Student: Which surface of the DUF2314 domain-containing protein from Sphingomonadales does this 70-residue minibinder cover? Here are the two chains I'm starting from.
Target: MHAAIVAAKRSLPVFFGHATSPGPGESNFIVKYDVVPEDKTEFVWAEVISHRGDVTIARILNTPADRRFKLGDQVTIRDAQIIDWGYFRDGKMQGGTTMRVLIGRMELAEARKMLNRLGW
Starting design: MKKKKKNLTPEQRRELEEAELILEHWKSFFSFMTEFMLRSGAGPEDLASVRRIFRRVLARLRRRIRRFEQ

Computed backbone of the complex, before any changes:
Amino acid sequence: MHAAIVAAKRSLPVFFGHATSPGPGESNFIVKYDVVPEDKTEFVWAEVISHRGDVTIARILNTPADRRFKLGDQVTIRDAQIIDWGYFRDGKMQGGTTMRVLIGRMELAEARKMLNRLGW
Amino acid sequence: MKKKKKNLTPEQRRELEEAELILEHWKSFFSFMTEFMLRSGAGPEDLASVRRIFRRVLARLRRRIRRFEQ
């Protein structure tokens, strides 16, 4: 997991290159971020709306446990909070390295096959 | 605050911290996948299968974490 986070952080400039100038068949540009870095660790996925400097405006894609936030909220994210990224190209997830680590740990081959059919 | 876990070795503490971190990654992945499948119009059987698999993973991981709290 740690190595996947390091790799994702190092490749953020490549990701934002795609997110700000999407190529053919590229969509659903998402980041996973630490919601409150100074507090209890929680990770949330959000869809990129815009990016300038080290600041991302995004919309939350999963229901957070922190009740101050909800699905669909617009949030401001700094690069330092981001621990993973992903986007779809022709129905296949690009990046999502922390998701791939979790999928690789699944014991059930049927579960891995289902996620592969969904694009992972 | 960890319940009764102040007597952990440095290695046991690292194992607990890693397991807690992995749990947060699983929780975010499960929550995201649920919303993704709902928006994509996935059938109720496919959604139920994914939820069953993720719930089993979460339960096993939570059980492992609780062993450090005794």
């Amino acid at each position: 997991m740690h190595a996947a986070i390091v790799a994702a952080k190092r490749s953020l400039p490549v990701f934002f290159g795609h997110a700000t100038s999407p190529g053919p068949g590229e969509s659903n540009f998402i980041v996973k971020y630490d919601v409150v870095p100074e507090d209890k660790t929680e990770f949330v996925w959000a869809e990129v709306i815009s990016h300038r400097g080290d600041v991302t405006i995004a919309r939350i894609l999963n229901t957070p446990a922190d009740r101050r936030f909800k699905l669909g909220d617009q949030v401001t994210i700094r690069d330092a909070q981001i621990i993973d990224w992903g986007y779809f190209r022709d129905g296949k997830m690009q990046g999502g390295t922390t998701m791939r680590v979790l999928i690789g740990r699944m014991e059930l081959a049927e579960a891995r096959k289902m996620l592969n059919r969904l694009g992972w | 605050m960890k319940k009764k876990k102040k007597n952990l070795t440095p290695e046991q503490r690292r194992e607990l911290e890693e397991a807690e971190l992995i749990l947060e990654h699983w929780k975010s992945f499960f929550s995201f996948m649920t919303e993704f499948m709902l928006r994509s119009g996935a059938g109720p059987e496919d959604l139920a299968s994914v939820r069953r698999i993720f719930r089993r993973v979460l339960a096993r991981l939570r059980r492992r974490i609780r062993r450090f709290e005794q």

Tutor: Mostly a greasy one. On the target, strand residues I30, F43, W45 and F88 lie near helix residues M99, L102 and I103, with M106 in a loop and M114 and L118 on another helix. Polar spots sit around it: K32, T41, N62, T63 and E107. The binder's helix 1 supplies most of the contacts, from L21 to M37, and helix 2 adds a few, including a salt bridge from R60 to target E107. Structures and outcomes alike are computed, with no laboratory measurement behind them. Each new design is compared with the best design so far and replaces it only if it is predicted to be better.

Student: Take E24R first. E24 is on helix 1 and packs against target T41 and F43. What happens when its charge is reversed?

Tutor: Predicted affinity is lower, so E24 stays. R24 still packs on F43 and gains a hydrogen bond to the backbone of K40, but it also lies against K40 itself. Two positive side chains side by side probably offset the new bond.

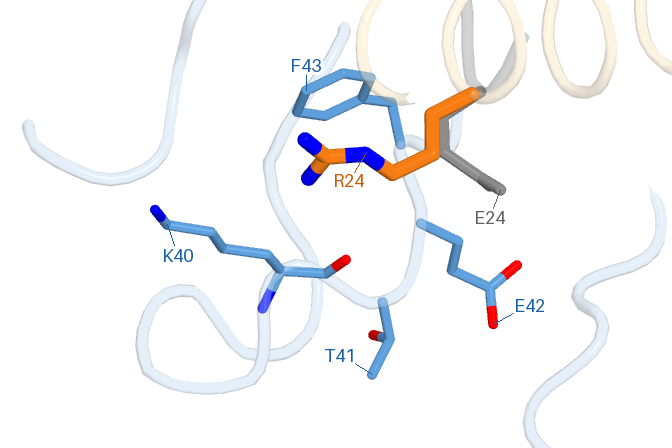
Close-up of E24R, with the old side chain in gray, the new one in orange and target residues K40, T41, E42 and F43 in blue. Only one of the repeated predictions is pictured each time, with dashes for its possible hydrogen bonds; the text follows the consensus of the predictions, so the two can differ.

Student: Next is F32W, in the middle of helix 1. F32 packs on target I30, W45, L61, M99 and W120. Is there room for a bigger ring?

Tutor: It seems so: the substitution is computed to be favorable, and W32 enters the best design so far. W32 keeps I30, W45, L61 and M99, gives up W120, and adds F88, M93 and L118. The likely reason is that a larger aromatic side chain covers more of this hydrophobic patch.

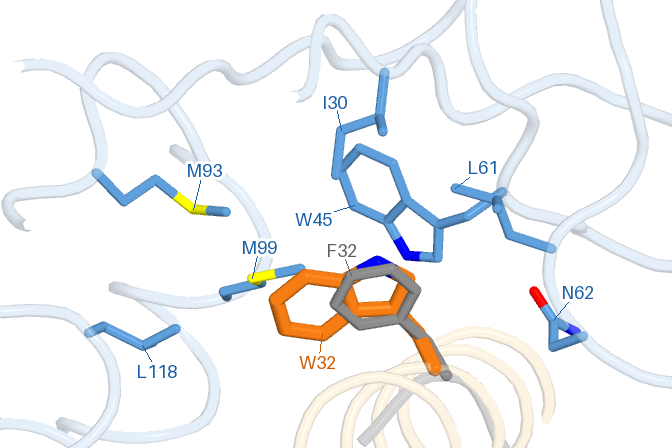
Close-up of F32W with target residues I30, W45, L61, N62, M93, M99 and L118.

Student: With W32 in place, consider W26V. W26 packs on target L102 and M106.

Tutor: The predicted effect is strongly negative, and W26 is kept. V26 still meets L102 but no longer reaches M106. Valine is much smaller than tryptophan, so lost hydrophobic contact is a plausible cause.

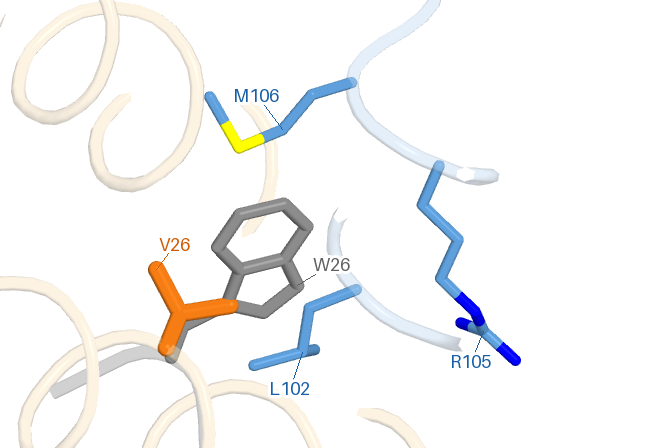
Close-up of W26V with target residues L102, R105 and M106.

Student: Now a pair, I22L+F36Y. I22 packs on target M1, and F36 packs on F88.

Tutor: Predicted affinity is essentially unchanged, so neither is adopted. L22 packs on R105 instead of M1, while Y36 stays on F88. Both swaps are mild: one aliphatic side chain for another, and one aromatic ring for another.

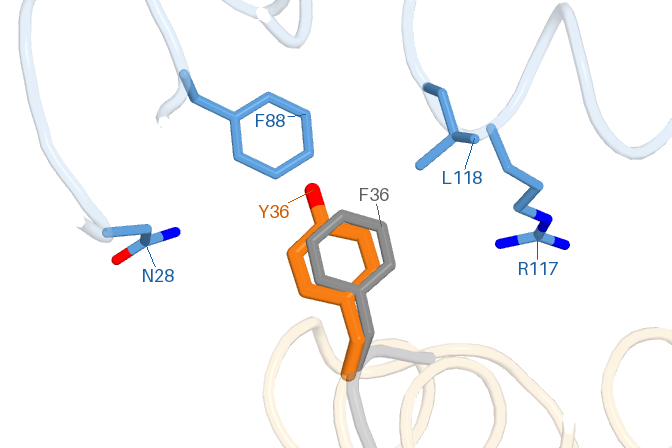
Close-up of F36Y, from the paired design, with target residues N28, F88, R117 and L118.

Student: What about R56G on helix 2? R56 forms a salt bridge with target E110.

Tutor: No real change is predicted, and the best design so far stands. G56 has no steady contact with the target, so the salt bridge is gone. It may contribute little to the predicted binding.

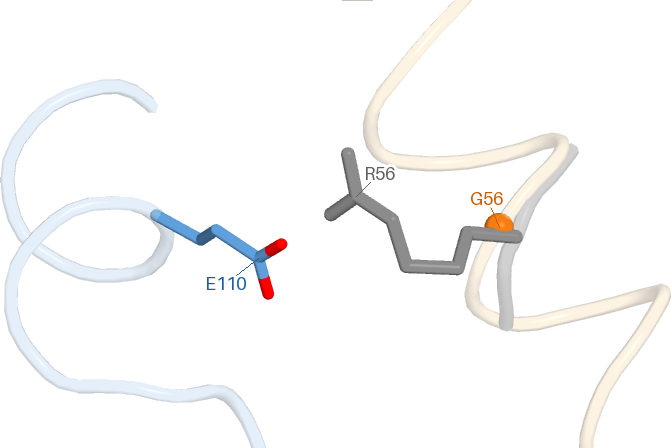
Close-up of R56G with target residue E110.

Student: Also on helix 2, V50 packs on target M114. Does V50I, slightly larger, matter?

Tutor: It comes out level with the best design so far, which is left as it is. I50 packs on M114 just as V50 does, so the extra bulk appears to bring no new contact.

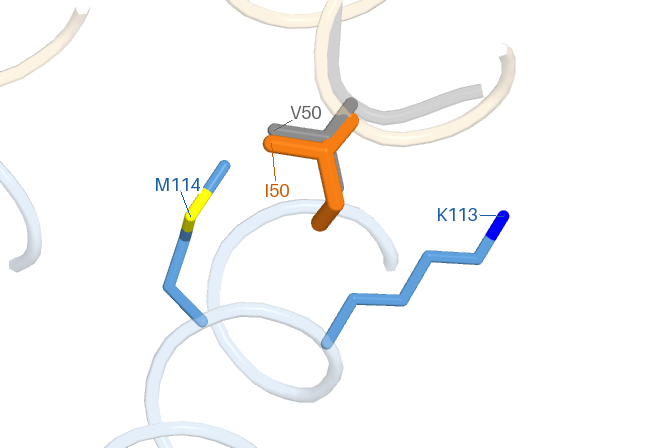
Close-up of V50I with target residues K113 and M114.

Student: Then R39V+R56Q. R39, toward the end of helix 1, makes only a marginal contact with target L61, and R56 again has its salt bridge with E110.

Tutor: This pair is computed to be highly unfavorable, and both arginines stay. Neither V39 nor Q56 has a steady contact with the target. Since R56G was neutral, losing the salt bridge alone is a poor explanation. That casts some suspicion on R39V, but it was not tested alone, and the contacts don't settle the matter.

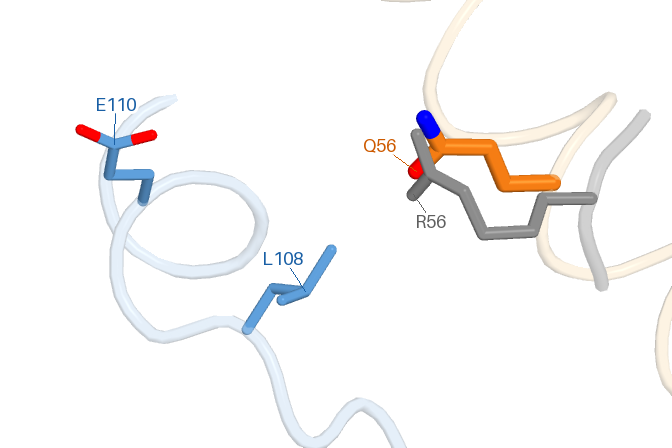
Close-up of R56Q, from the paired design, with target residues L108 and E110.

Student: Another pair is I22Y+S28Q. I22 packs on target M1, and S28 packs on F43.

Tutor: Predicted affinity is lower, so I22 and S28 remain, even though contacts are gained. Y22 touches M1, V101, L102 and R105 and hydrogen-bonds to the backbone of M1; Q28 hydrogen-bonds to the backbone of F43. Meanwhile, binder H25 loses its packing on K32, and binder E24 ends up near target E42, a like charge. Those shifts might explain the drop, but the pair can't show which substitution is responsible.

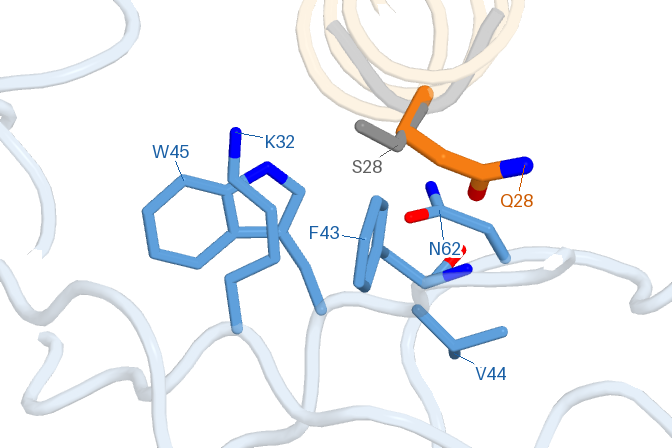
Close-up of S28Q, from the paired design, with target residues K32, F43, V44, W45 and N62.

Student: How about L21H, near the start of the contact surface on helix 1? L21 packs on target T41 and F43.

Tutor: The predicted effect is close to nil, and L21 is retained. H21 keeps F43 and loses T41. Its ring can still lie against F43, which may be why so little changes.

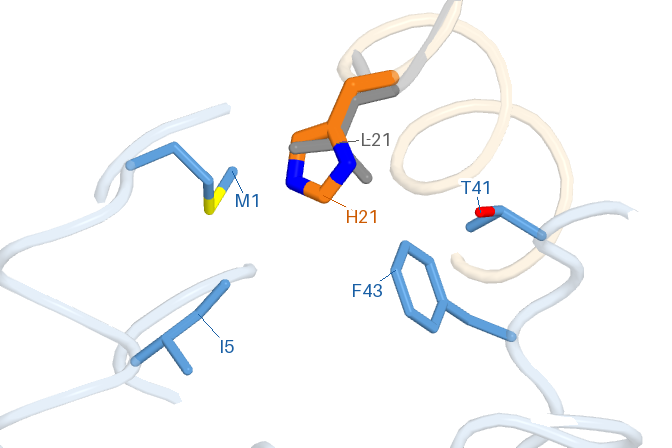
Close-up of L21H with target residues M1, I5, T41 and F43.

Student: Back to position 26, with W26Y+E35Q. W26 packs on target L102 and M106, while E35 only grazes L61, N62 and L71.

Tutor: Here predicted affinity is higher, and both substitutions join W32 in the best design so far. Y26 keeps L102 and M106 and adds a hydrogen bond to the backbone of L102; Q35 packs on L71. Tyrosine probably suits the site by pairing an aromatic ring with a polar group, though E35Q was not separated from it and may share the credit.

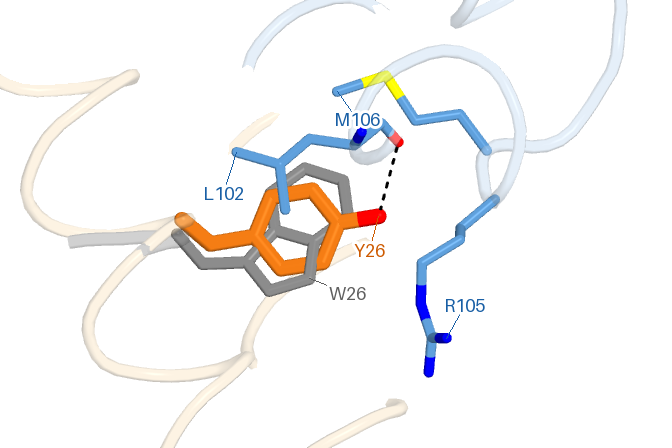
Close-up of W26Y, from the paired design, with target residues L102, R105 and M106.

Student: On that new background, try N7E+F36Y. N7 is in a loop with no steady target contact, and F36 packs on F88.

Tutor: The two designs are predicted to be about equal, so the substitutions are not carried forward. E7 still touches nothing steadily, and Y36 packs on F88 as before. With the contacts preserved, a flat result is unsurprising.

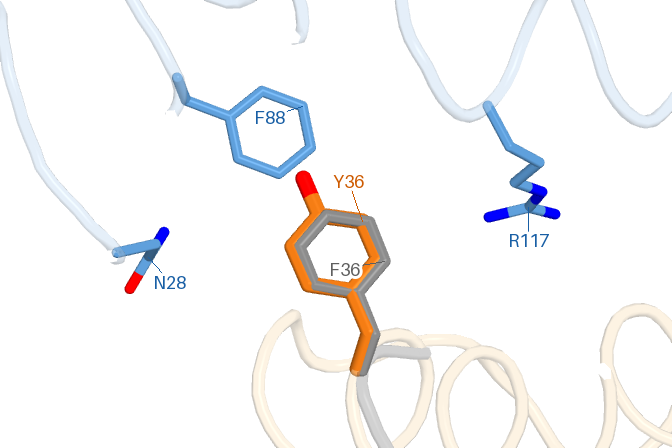
Close-up of F36Y, from the design that also carries N7E, with target residues N28, F88 and R117.

Student: Next, H25M+Y26I. H25 packs on target M1, K32, F43 and L102 and hydrogen-bonds to K32. Y26 has its contacts with L102 and M106, plus the backbone hydrogen bond.

Tutor: Together they are computed to be unfavorable, so H25 and Y26 stay. M25 actually gains packing on I83 and T98, but I26 keeps only L102. Losing the ring and its hydrogen bond at 26 is a likely contributor, in line with W26V, though the share due to H25M is unknown.

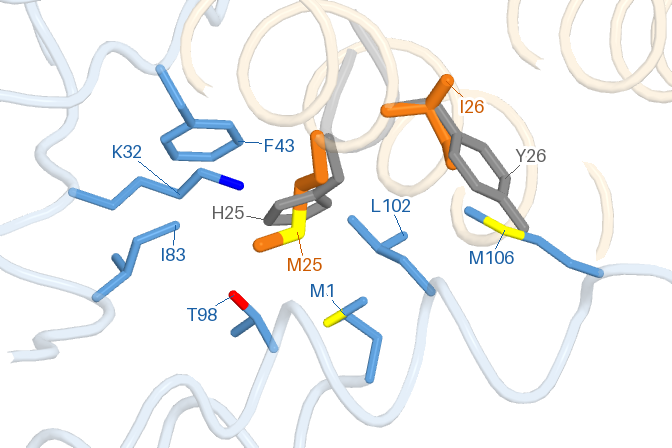
Close-up of H25M+Y26I with target residues M1, K32, F43, I83, T98, L102 and M106.

Student: S28A removes a hydroxyl. S28 now packs on target F43, and its side chain hydrogen-bonds to the F43 backbone and to N62. Does that cost anything?

Tutor: Apparently not: predicted affinity barely moves, and S28 is kept. A28 still packs on F43, and the binder's own backbone at 28 still hydrogen-bonds to N62. The side chain's hydrogen bonds seem to add little here.

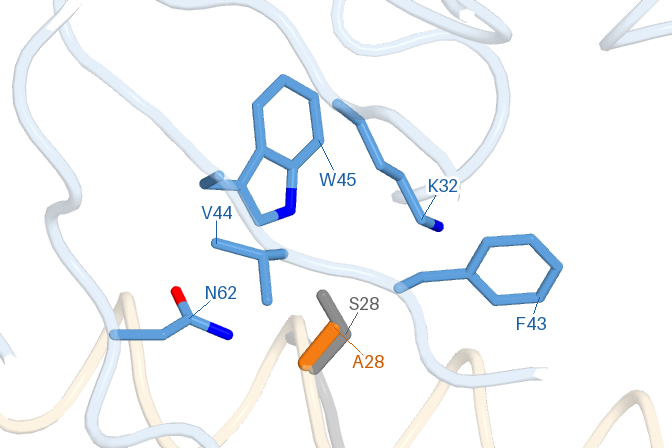
Close-up of S28A with target residues K32, F43, V44, W45 and N62.

Student: And E17R+F36Y? E17, early in helix 1, has no steady target contact; F36 packs on F88.

Tutor: Again the prediction shows no clear difference, and the best design so far is unchanged. R17 also finds no steady contact, so its reversed charge probably has little to act on. Y36 stays against F88.

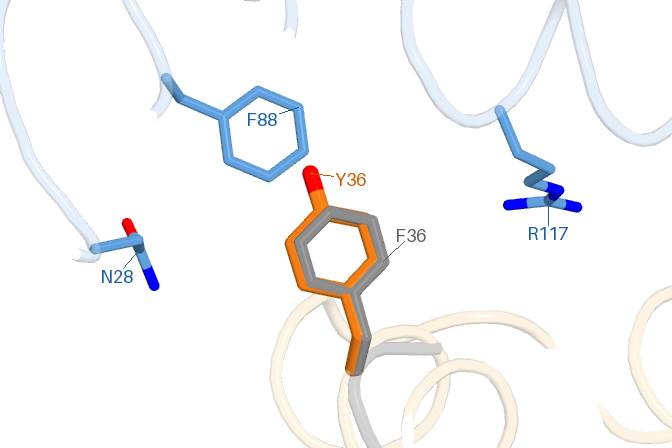
Close-up of F36Y, from the design that also carries E17R, with target residues N28, F88 and R117.

Student: Then H25F+S31T. H25 has its packing and its hydrogen bond to K32. S31 packs on target N62 and hydrogen-bonds to the backbone of T63.

Tutor: The predicted effect is strongly negative, and both original residues remain. The binder is also modelled in a different pose: F25 now packs on I103 and M106, and T31 on W45 and L61, with a hydrogen bond to N62. Phenylalanine can't replace histidine's hydrogen bond to K32, which may matter, but the pair doesn't reveal which substitution drives the shift.

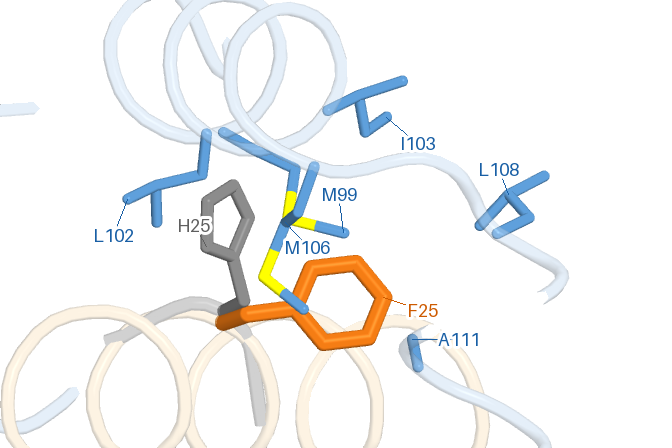
Close-up of H25F, from the paired design, with the old binder laid onto the new pose and target residues M99, L102, I103, M106, L108 and A111.

Student: What of A19L+F36Y? A19 is on helix 1 without a steady target contact, and F36 packs on F88.

Tutor: It is predicted to be on a par with the best design so far, which is not replaced. L19 only brushes R105, and Y36 keeps F88. A larger side chain gains little where it has so little to pack against.

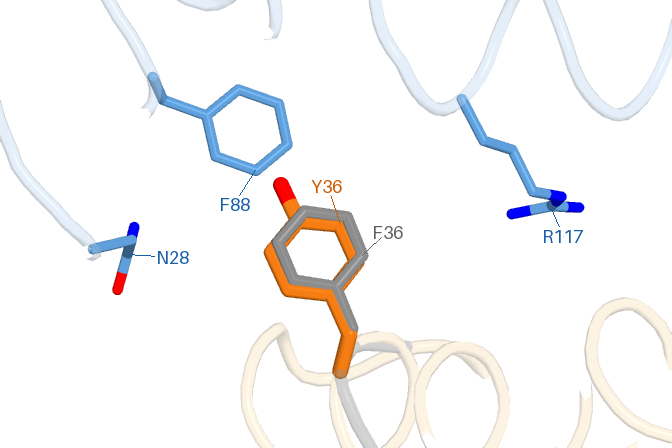
Close-up of F36Y, from the design that also carries A19L, with target residues N28, F88 and R117.

Student: Finally, F36Y by itself, where F36 packs on target F88.

Tutor: Alone, too, it is computed to be neutral, so F36 stays. Y36 packs on F88 just as F36 does. The aromatic ring is probably what counts, with the added hydroxyl making no evident difference.

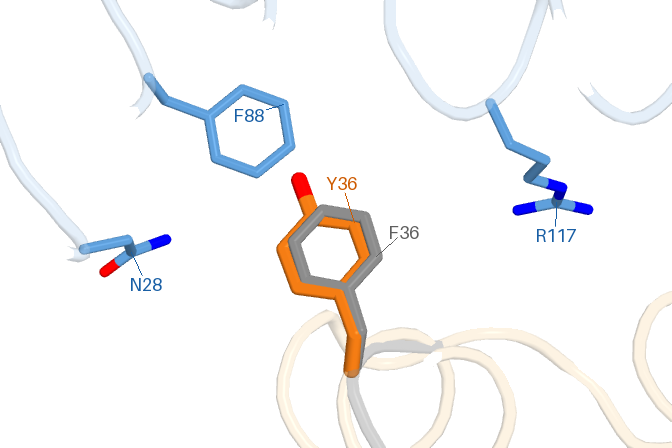
Close-up of F36Y with target residues N28, F88 and R117.

Student: So which design ends up on top?

Tutor: The one carrying W26Y+F32W+E35Q, predicted to be far better than the starting design.
Final design: MKKKKKNLTPEQRRELEEAELILEHYKSFFSWMTQFMLRSGAGPEDLASVRRIFRRVLARLRRRIRRFEQ

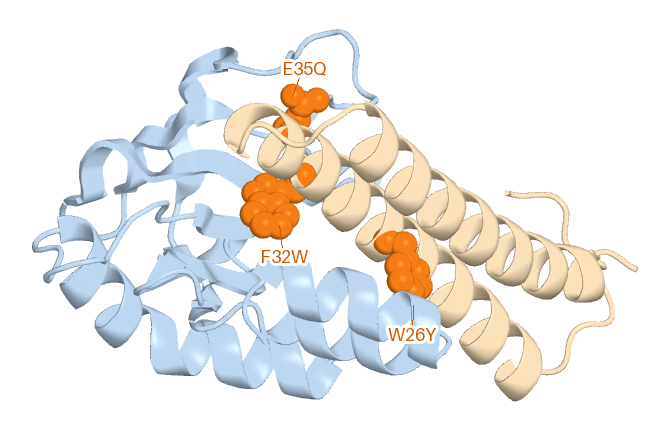
The whole final complex, with the target in pale blue, the binder in pale orange and the side chains that differ from the start as orange spheres.

Student: What does this target want from a binder, then?

Tutor: The predictions favor a helix that sets large aromatic side chains into the greasy surface. Position 32 carries much of that: tryptophan is preferred to phenylalanine against I30, W45, F88, M93, M99 and L118. Position 26 needs an aromatic ring reaching L102 and M106. Tyrosine looks best, with E35Q possibly helping, while valine was far worse and isoleucine was part of a worse pair.

Histidine is the safest choice at 25, where it meets M1, K32, F43 and L102, although both replacements were tested only alongside other changes. At 24, avoid arginine beside K40. At 28, serine or alanine will do; glutamine is doubtful, having been tried only with I22Y. Position 36 accepts phenylalanine or tyrosine against F88.

Some sites are forgiving: L21H, V50I and R56G changed little. Keep R39 until R39V is tested alone. And don't simply count contacts, since I22Y+S28Q gained several and was still predicted to be worse.